# A nanobody against a Flavobacterium recombinase domain-containing protein

A tyrosine stood out at this site, set in a loop with two glycines and a proline, just beyond the end of a helix. The target was a recombinase domain-containing protein from Flavobacterium, and the binder was a nanobody, numbered here sequentially along its chain.

Target sequence: MINAALKKKIVTTLGKQYSGKIIEYLNKNGVYNQKGEPYSASSIQNIVGGRKNETVESHILNLLASEQKRLKLLKIKKSKIIKNK

Starting nanobody: DVQLVESGGGLVQPGGSLRLSCAASGDVSGLDNMGWYRQAPGKQRELVATITPRGITNYADSVKGRFTISRDNAKNTVYLQMNSLRPEDTAVYYCNAFRFLGVTRFFQYWGQGTLVTVSS

Here is the predicted structure of the unmutated complex.
């Protein structure tokens, strides 16, 4: 289950539109609900709010790791540009 | 418009194998995830396996380790290798393809189905 600390990390990393980013990531990985369809925004919001879904939680962790890596690299690139004045 | 045509179904004994194929034709550019669903008599259609354009696969728990989905993007064809077949695998198998129009909007395309019967 997603706890309050992880929920805070989701919001700070992905922003207020986190459900759309999570859905897009799930679709890119072929991960669907029990009906074999893309997850809804409300379903994602419920899971982030604490509803159990280990598969979706695992993919959220992967997405967070990927986004954190991207932000780290962007910070390095900005530092290089500023330094080369 | 997209047409999906399944083939490879038939009658097989328990423990046997079958390979299903599904060829997509028509407006196939921009097709995304493809997959296999099945429907047994009197039951709801269920997801069996999915595969993304990049080759990422997902399986229903009931078929993990026995079924393998694969894809040839150049031929717009998806395959399902079914091994160690059981009577409960008896169903009409449907090919499916998605076209995404955004985060939550999509079209699905369906084949007409191919019957798989597992019986002694």

Every structure and effect described here was computed, not measured.

At the start, the nanobody's CDR2 lay against target Asn29, Gly30 and Tyr32, while CDR3 stretched from target Pro38 to the helix. CDR1 and the framework also contributed hydrogen bonds. Each round mutated the parent sequence, meaning the best design so far.

## Round 1

Predicted affinity after F100W, in CDR3, improved. Tryptophan rested on target Asn27 and Pro38 as phenylalanine had, perhaps covering them more fully in this setting. Binder Thr104 replaced Val103 against target Ile23. This variant became the parent sequence.

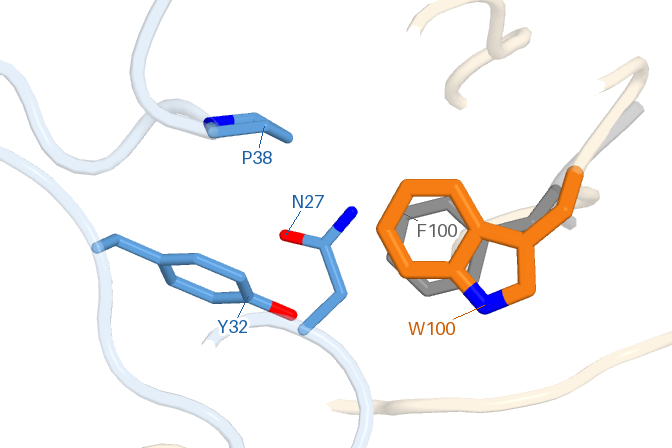
F100W, with the old side chain gray, the new one orange, and target Asn27, Tyr32 and Pro38 blue. Here and below, any dashes link polar atoms that lie close in one sampled model; only those that persist from model to model count as bonds in the text.

## Round 2

Our model suggested that F98W, W100S and Q108R, all in CDR3, hindered recognition. Trp98 still met target Tyr32 and Pro38, and Arg108 grazed Gly36 and Glu37. The small Ser100, however, gave up the packing against target Asn27 and Pro38, a plausible source of the loss.

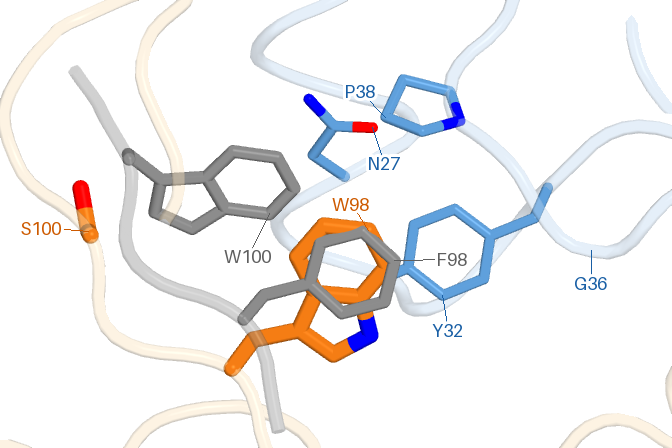
F98W and W100S beside target Asn27, Tyr32, Gly36 and Pro38.

## Round 3

With T50S, F98Q and W100R, the complex was expected to be far less stable. No reliable arrangement emerged, so the new contacts were unknown. Trading two aromatic side chains for polar ones and trimming Thr50 probably removed much of the cover over target Tyr32 and Pro38.

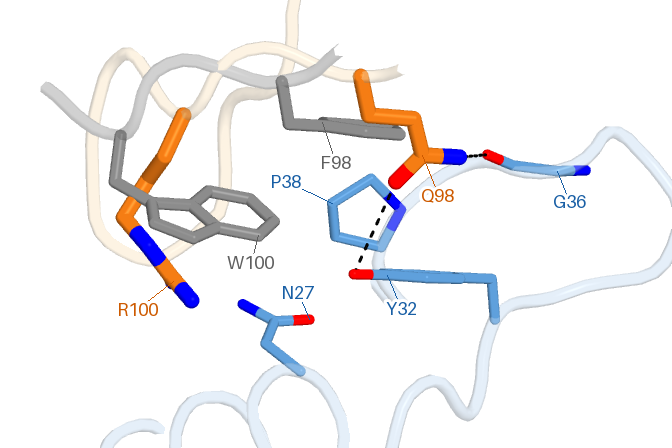
F98Q and W100R beside target Asn27, Tyr32, Gly36 and Pro38.

## Round 4

Swapped into the parent sequence, F98L, W100F and F107Y greatly impaired predicted binding. The nanobody could not be placed with confidence. Two side chains over target Pro38 had shrunk together, which may have loosened CDR3; binder Phe107 had made no lasting contact.

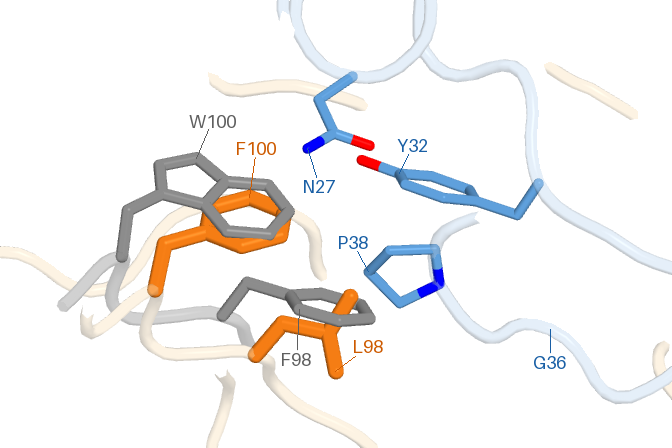
W100F and F98L with target Asn27, Tyr32, Gly36 and Pro38.

## Round 5

Computed affinity after N58A, F98W and F106Y fell sharply, leaving the geometry uncertain. Alanine could not supply the hydrogen bonds from CDR2's Asn58 to the backbone of target Asn29 and Gly30, though both accompanying mutations, beside target Pro38, may also have mattered.

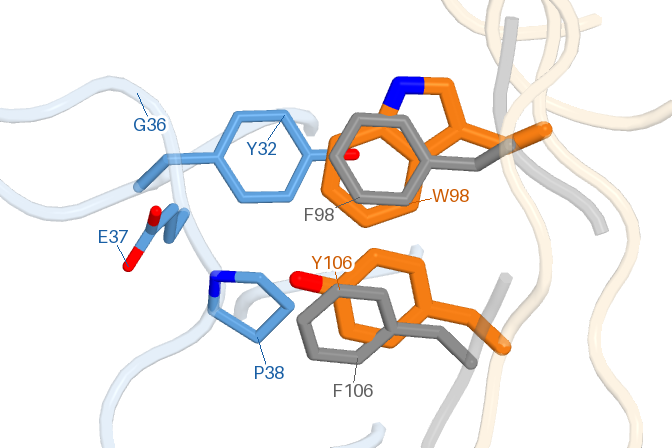
F98W and F106Y near target Tyr32, Gly36, Glu37 and Pro38.

## Round 6

Modelling suggested that T52Q, I56S and N58H severely hindered recognition. All three original CDR2 residues had touched target Asn29, so changing their shapes together may have spoiled the fit at the helix end. There was no trustworthy structure to confirm this.

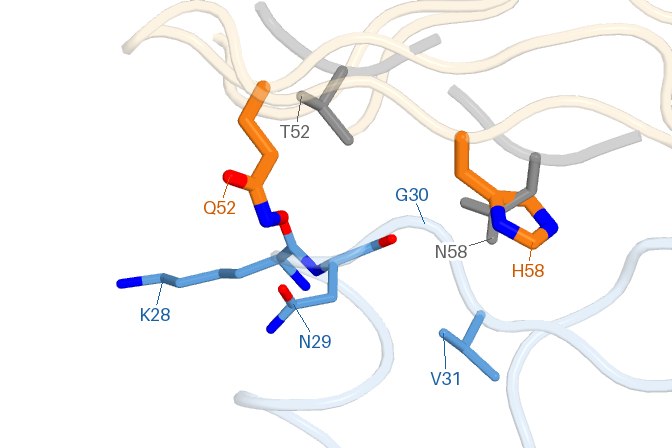
T52Q and N58H with target Lys28, Asn29, Gly30 and Val31.

## Round 7

On acquiring T50Y, I56W and T104K, the nanobody was predicted to form a much less stable complex, with no settled orientation. Large rings may have crowded CDR2 against target Asn29 to Tyr32, while lysine brought charge to a position that had touched hydrophobic target Ile23.

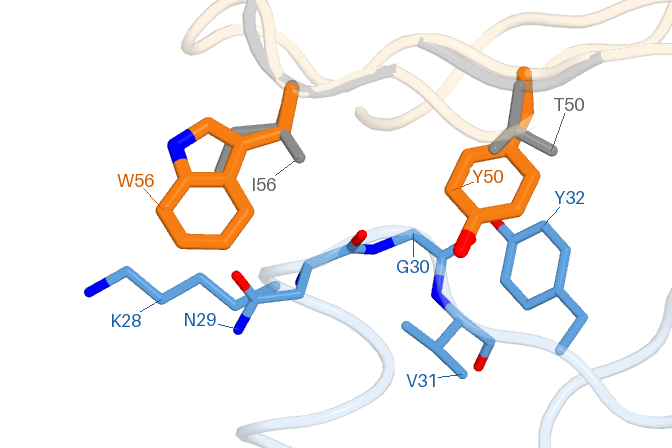
T50Y and I56W laid onto the earlier design's pose, with target Lys28 through Tyr32.

## Round 8

Introduced together, T52Q, R54A and F98W strongly impaired modelled binding, and the interface became unclear. Trp98 had still allowed a defined complex in round 2, which cast some suspicion on CDR2, where Thr52 had leaned on target Asn29 and Arg54 had lacked a steady partner.

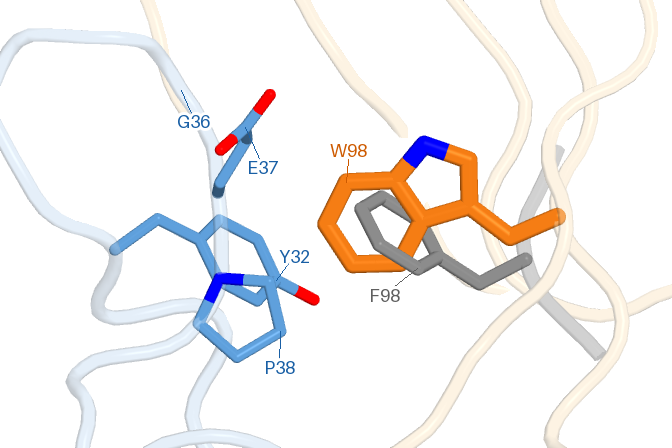
F98W beside target Tyr32, Gly36, Glu37 and Pro38.

## Round 9

Predicted affinity after N33L, R54D and T104S dropped steeply, without a dependable structure. In CDR1, binder Asn33 had hydrogen-bonded to target Tyr32 and the Asn27 backbone. Leucine's side chain cannot do that, a likely cost, though it was not tested alone.

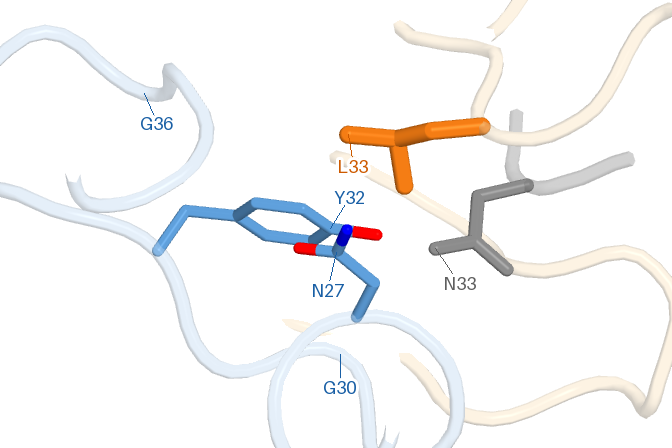
N33L among target Asn27, Gly30, Tyr32 and Gly36.

## Round 10

The model indicated that T52W, N58K and V103K greatly hindered recognition. Placement was doubtful, but added bulk beside target Asn29, loss of the binder's hydrogen-bonding Asn58 amide, and a long charged chain at target Gly20 were all possible causes.

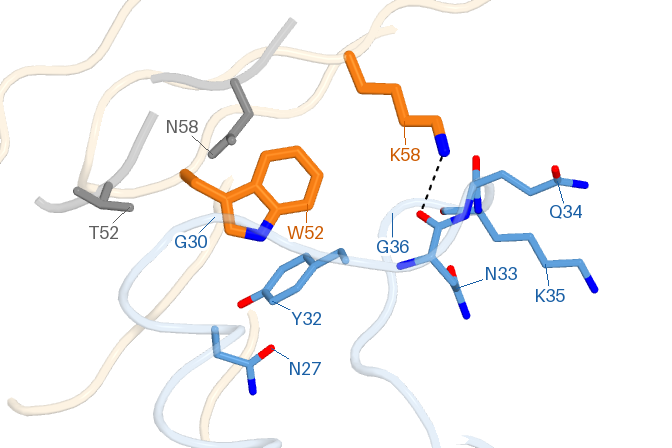
T52W and N58K with target Asn27, Gly30 and Tyr32 through Gly36.

## Round 11

With V103E alone, the complex was predicted to be less stable. Valine, in CDR3, had sat against target Gly20, whereas glutamate came close to target Glu24. Repulsion between the two negative charges was the natural explanation.

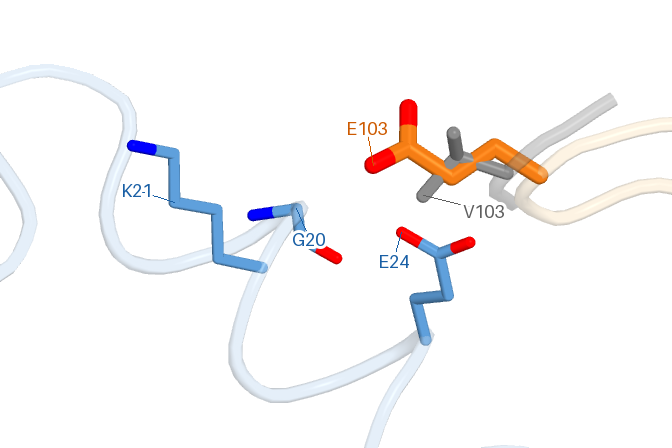
V103E near target Gly20, Lys21 and Glu24.

## Round 12

Placed in the parent sequence, I56T, F98L and T104N greatly weakened predicted binding. The original residues had rested on target Asn29, Tyr32 with Pro38, and Ile23, respectively; without a credible complex, the loss could not be apportioned. The parent sequence still carried only F100W.

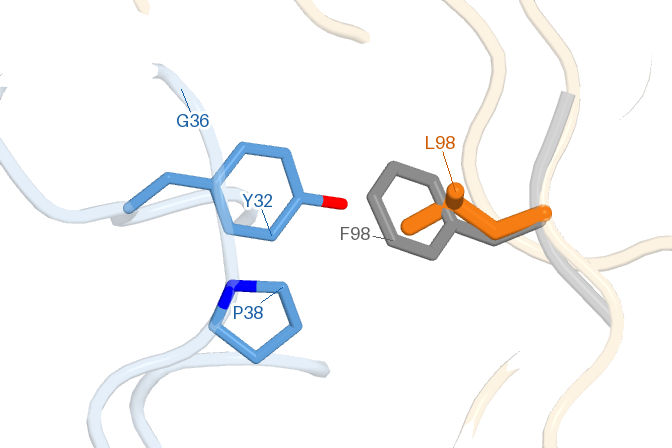
F98L beside target Tyr32, Gly36 and Pro38.

## Round 13

Modelled affinity after F98I, F106Y and Q108R rose. Ile98 left target Tyr32 but stayed on Pro38, as did Tyr106. Unlike the shorter glutamine, Arg108 hydrogen-bonded to the target Gly36 backbone. Binder Val103 also regained target Ile23 and bonded to Asn27 through its own backbone. All three mutations were carried forward, with no way to divide the credit.

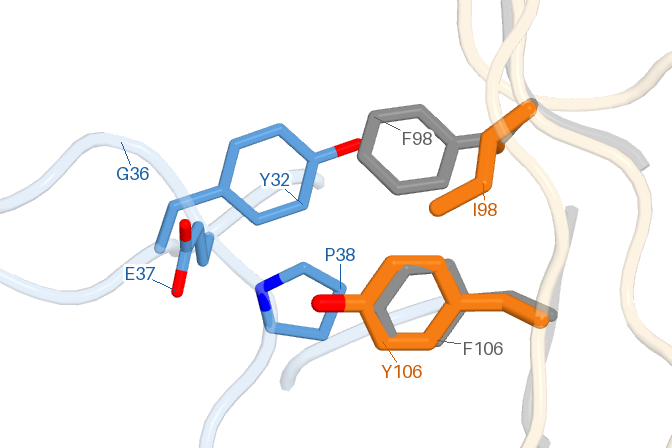
F98I and F106Y with target Tyr32, Gly36, Glu37 and Pro38.

## Round 14

Our model suggested that V28T, T50L and W100F enhanced recognition. Leu50 exchanged threonine's hydrogen bond to target Gly30 for packing there, and still met Tyr32. That nonpolar fit may have outweighed several losses: position 100 against target Pro38, Thr104 against Ile23, and the Val103 backbone bond. Binder Thr28, in CDR1, made no consistent contact. This became the parent sequence, undoing round 1's mutation.

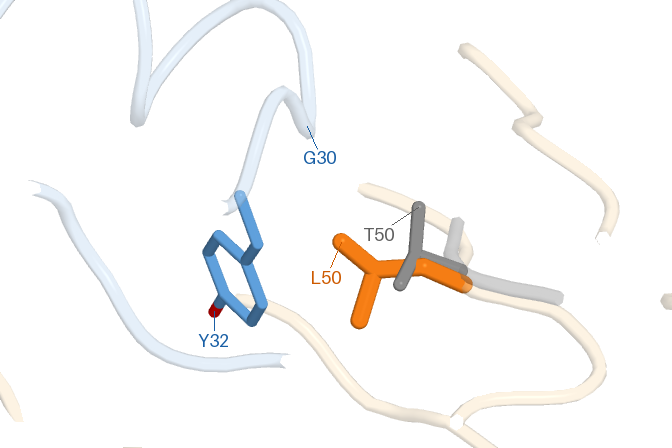
T50L beside target Gly30 and Tyr32.

## Round 15

Given L50F, T104A and R108K, the complex was expected to be far less stable, and its structure was uncertain. Phenylalanine may have been too bulky beside target Gly30 and Tyr32, and lysine may not have reproduced arginine's bond to Gly36. Binder Thr104 had only brushed the target.

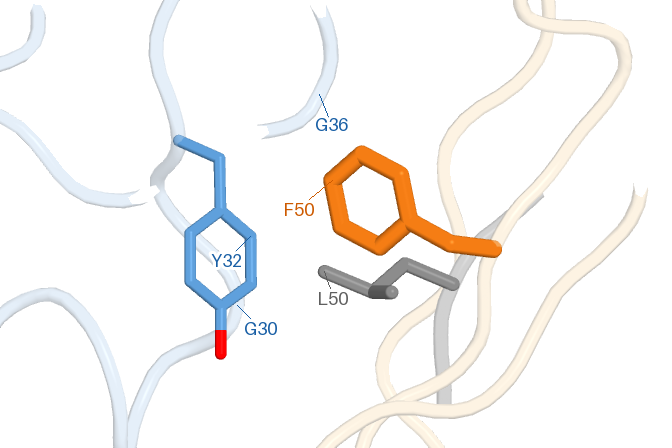
L50F near target Gly30, Tyr32 and Gly36.

## Round 16

Swapped in alone, Y106F severely impaired predicted binding. Both rings lay on target Pro38, so the contacts did not explain the loss. The hydroxyl evidently mattered in this parent sequence, although earlier ones had managed without it.

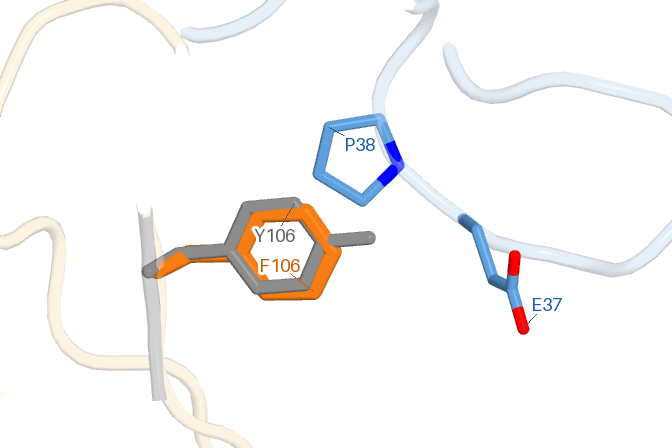
Y106F beside target Glu37 and Pro38.

## Round 17

Computed affinity after T52N, R54W and T104M was much reduced, and no convincing complex formed. Of the three original residues, only Thr52 had made firm contact, with target Asn29. Disturbing it, or adding bulk at the edges of the interface, could have been responsible.

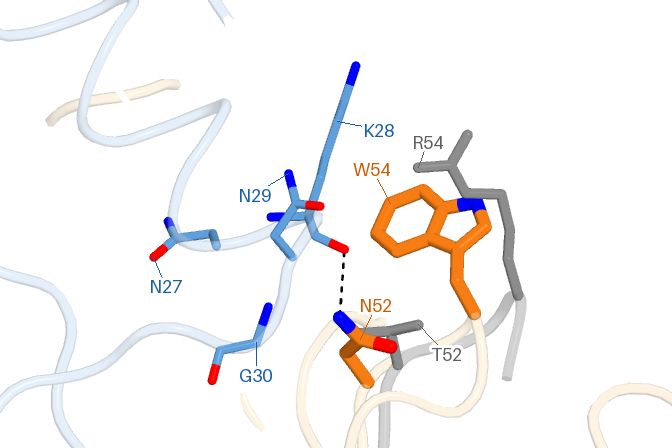
T52N and R54W with target Asn27, Lys28, Asn29 and Gly30.

## Round 18

The model suggested that I98L, Y106F and R108Q hindered recognition. Target Pro38 stayed covered, but Gln108 lost the bond to Gly36, and binder Thr52 left target Asn29. The decline was milder than with Y106F alone, a hint that these positions influenced one another.

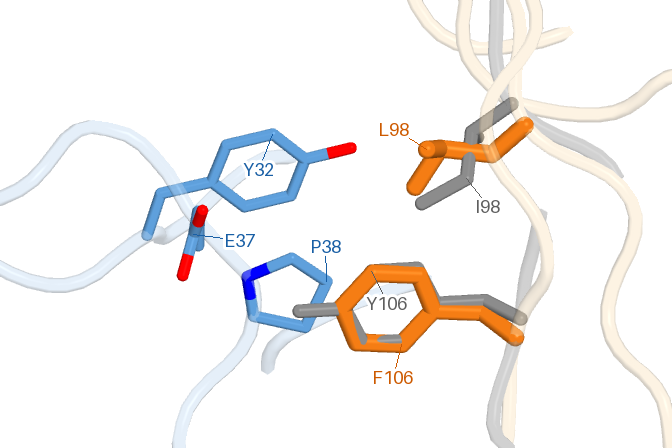
I98L and Y106F near target Tyr32, Glu37 and Pro38.

## Round 19

With L50T, Y106F and R108Q, the modelled complex was far less stable. Thr50 recovered its hydrogen bond to target Gly30 and Ile98 reached Tyr32, but Gln108 merely skimmed Gly36 and Glu37. Since Y106F alone had been so costly, threonine could not be singled out. The parent sequence stood.

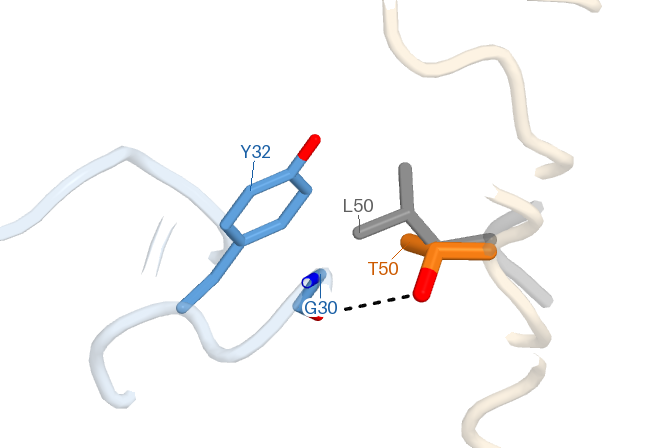
L50T beside target Gly30 and Tyr32.

## The final design

The best design came from round 14 and carried V28T, T50L, F98I, F106Y and Q108R. It was predicted to bind far better than the starting nanobody, with moderate confidence in the interface.

Final sequence: DVQLVESGGGLVQPGGSLRLSCAASGDTSGLDNMGWYRQAPGKQRELVALITPRGITNYADSVKGRFTISRDNAKNTVYLQMNSLRPEDTAVYYCNAIRFLGVTRYFRYWGQGTLVTVSS

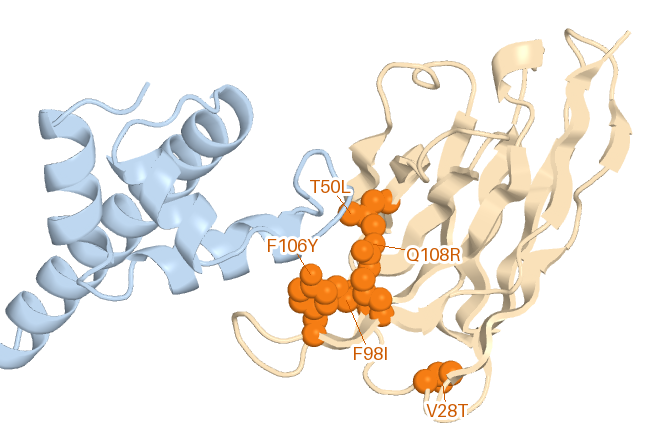
The final complex, with the target pale blue, the binder pale orange, and side chains that differ from the start as orange spheres.

## What this target wants

The predictions favored a binder that offered hydrogen bonds to the target's exposed backbone: binder Asn33 to Asn27, Asn58 to Asn29 and Gly30, and both Tyr37 and Arg108 to Gly36.

Around those bonds, they favored moderately sized side chains, with binder Leu50 against target Gly30 and Tyr32, and Thr52 and Ile56 against Asn29. Target Pro38 was best served by binder Ile98 and Tyr106, the tyrosine being the only retained mutation tested individually. Every parent sequence kept an aromatic ring at position 100, against target Asn27.

The clearest things to avoid were a negative charge at binder position 103, near target Glu24, and removing the Tyr106 hydroxyl. Large rings in CDR2, small or charged residues at 100, and replacements of binder Asn33, Thr52 or Asn58 also fared poorly in the predictions, but always alongside other mutations, so those lessons remained tentative.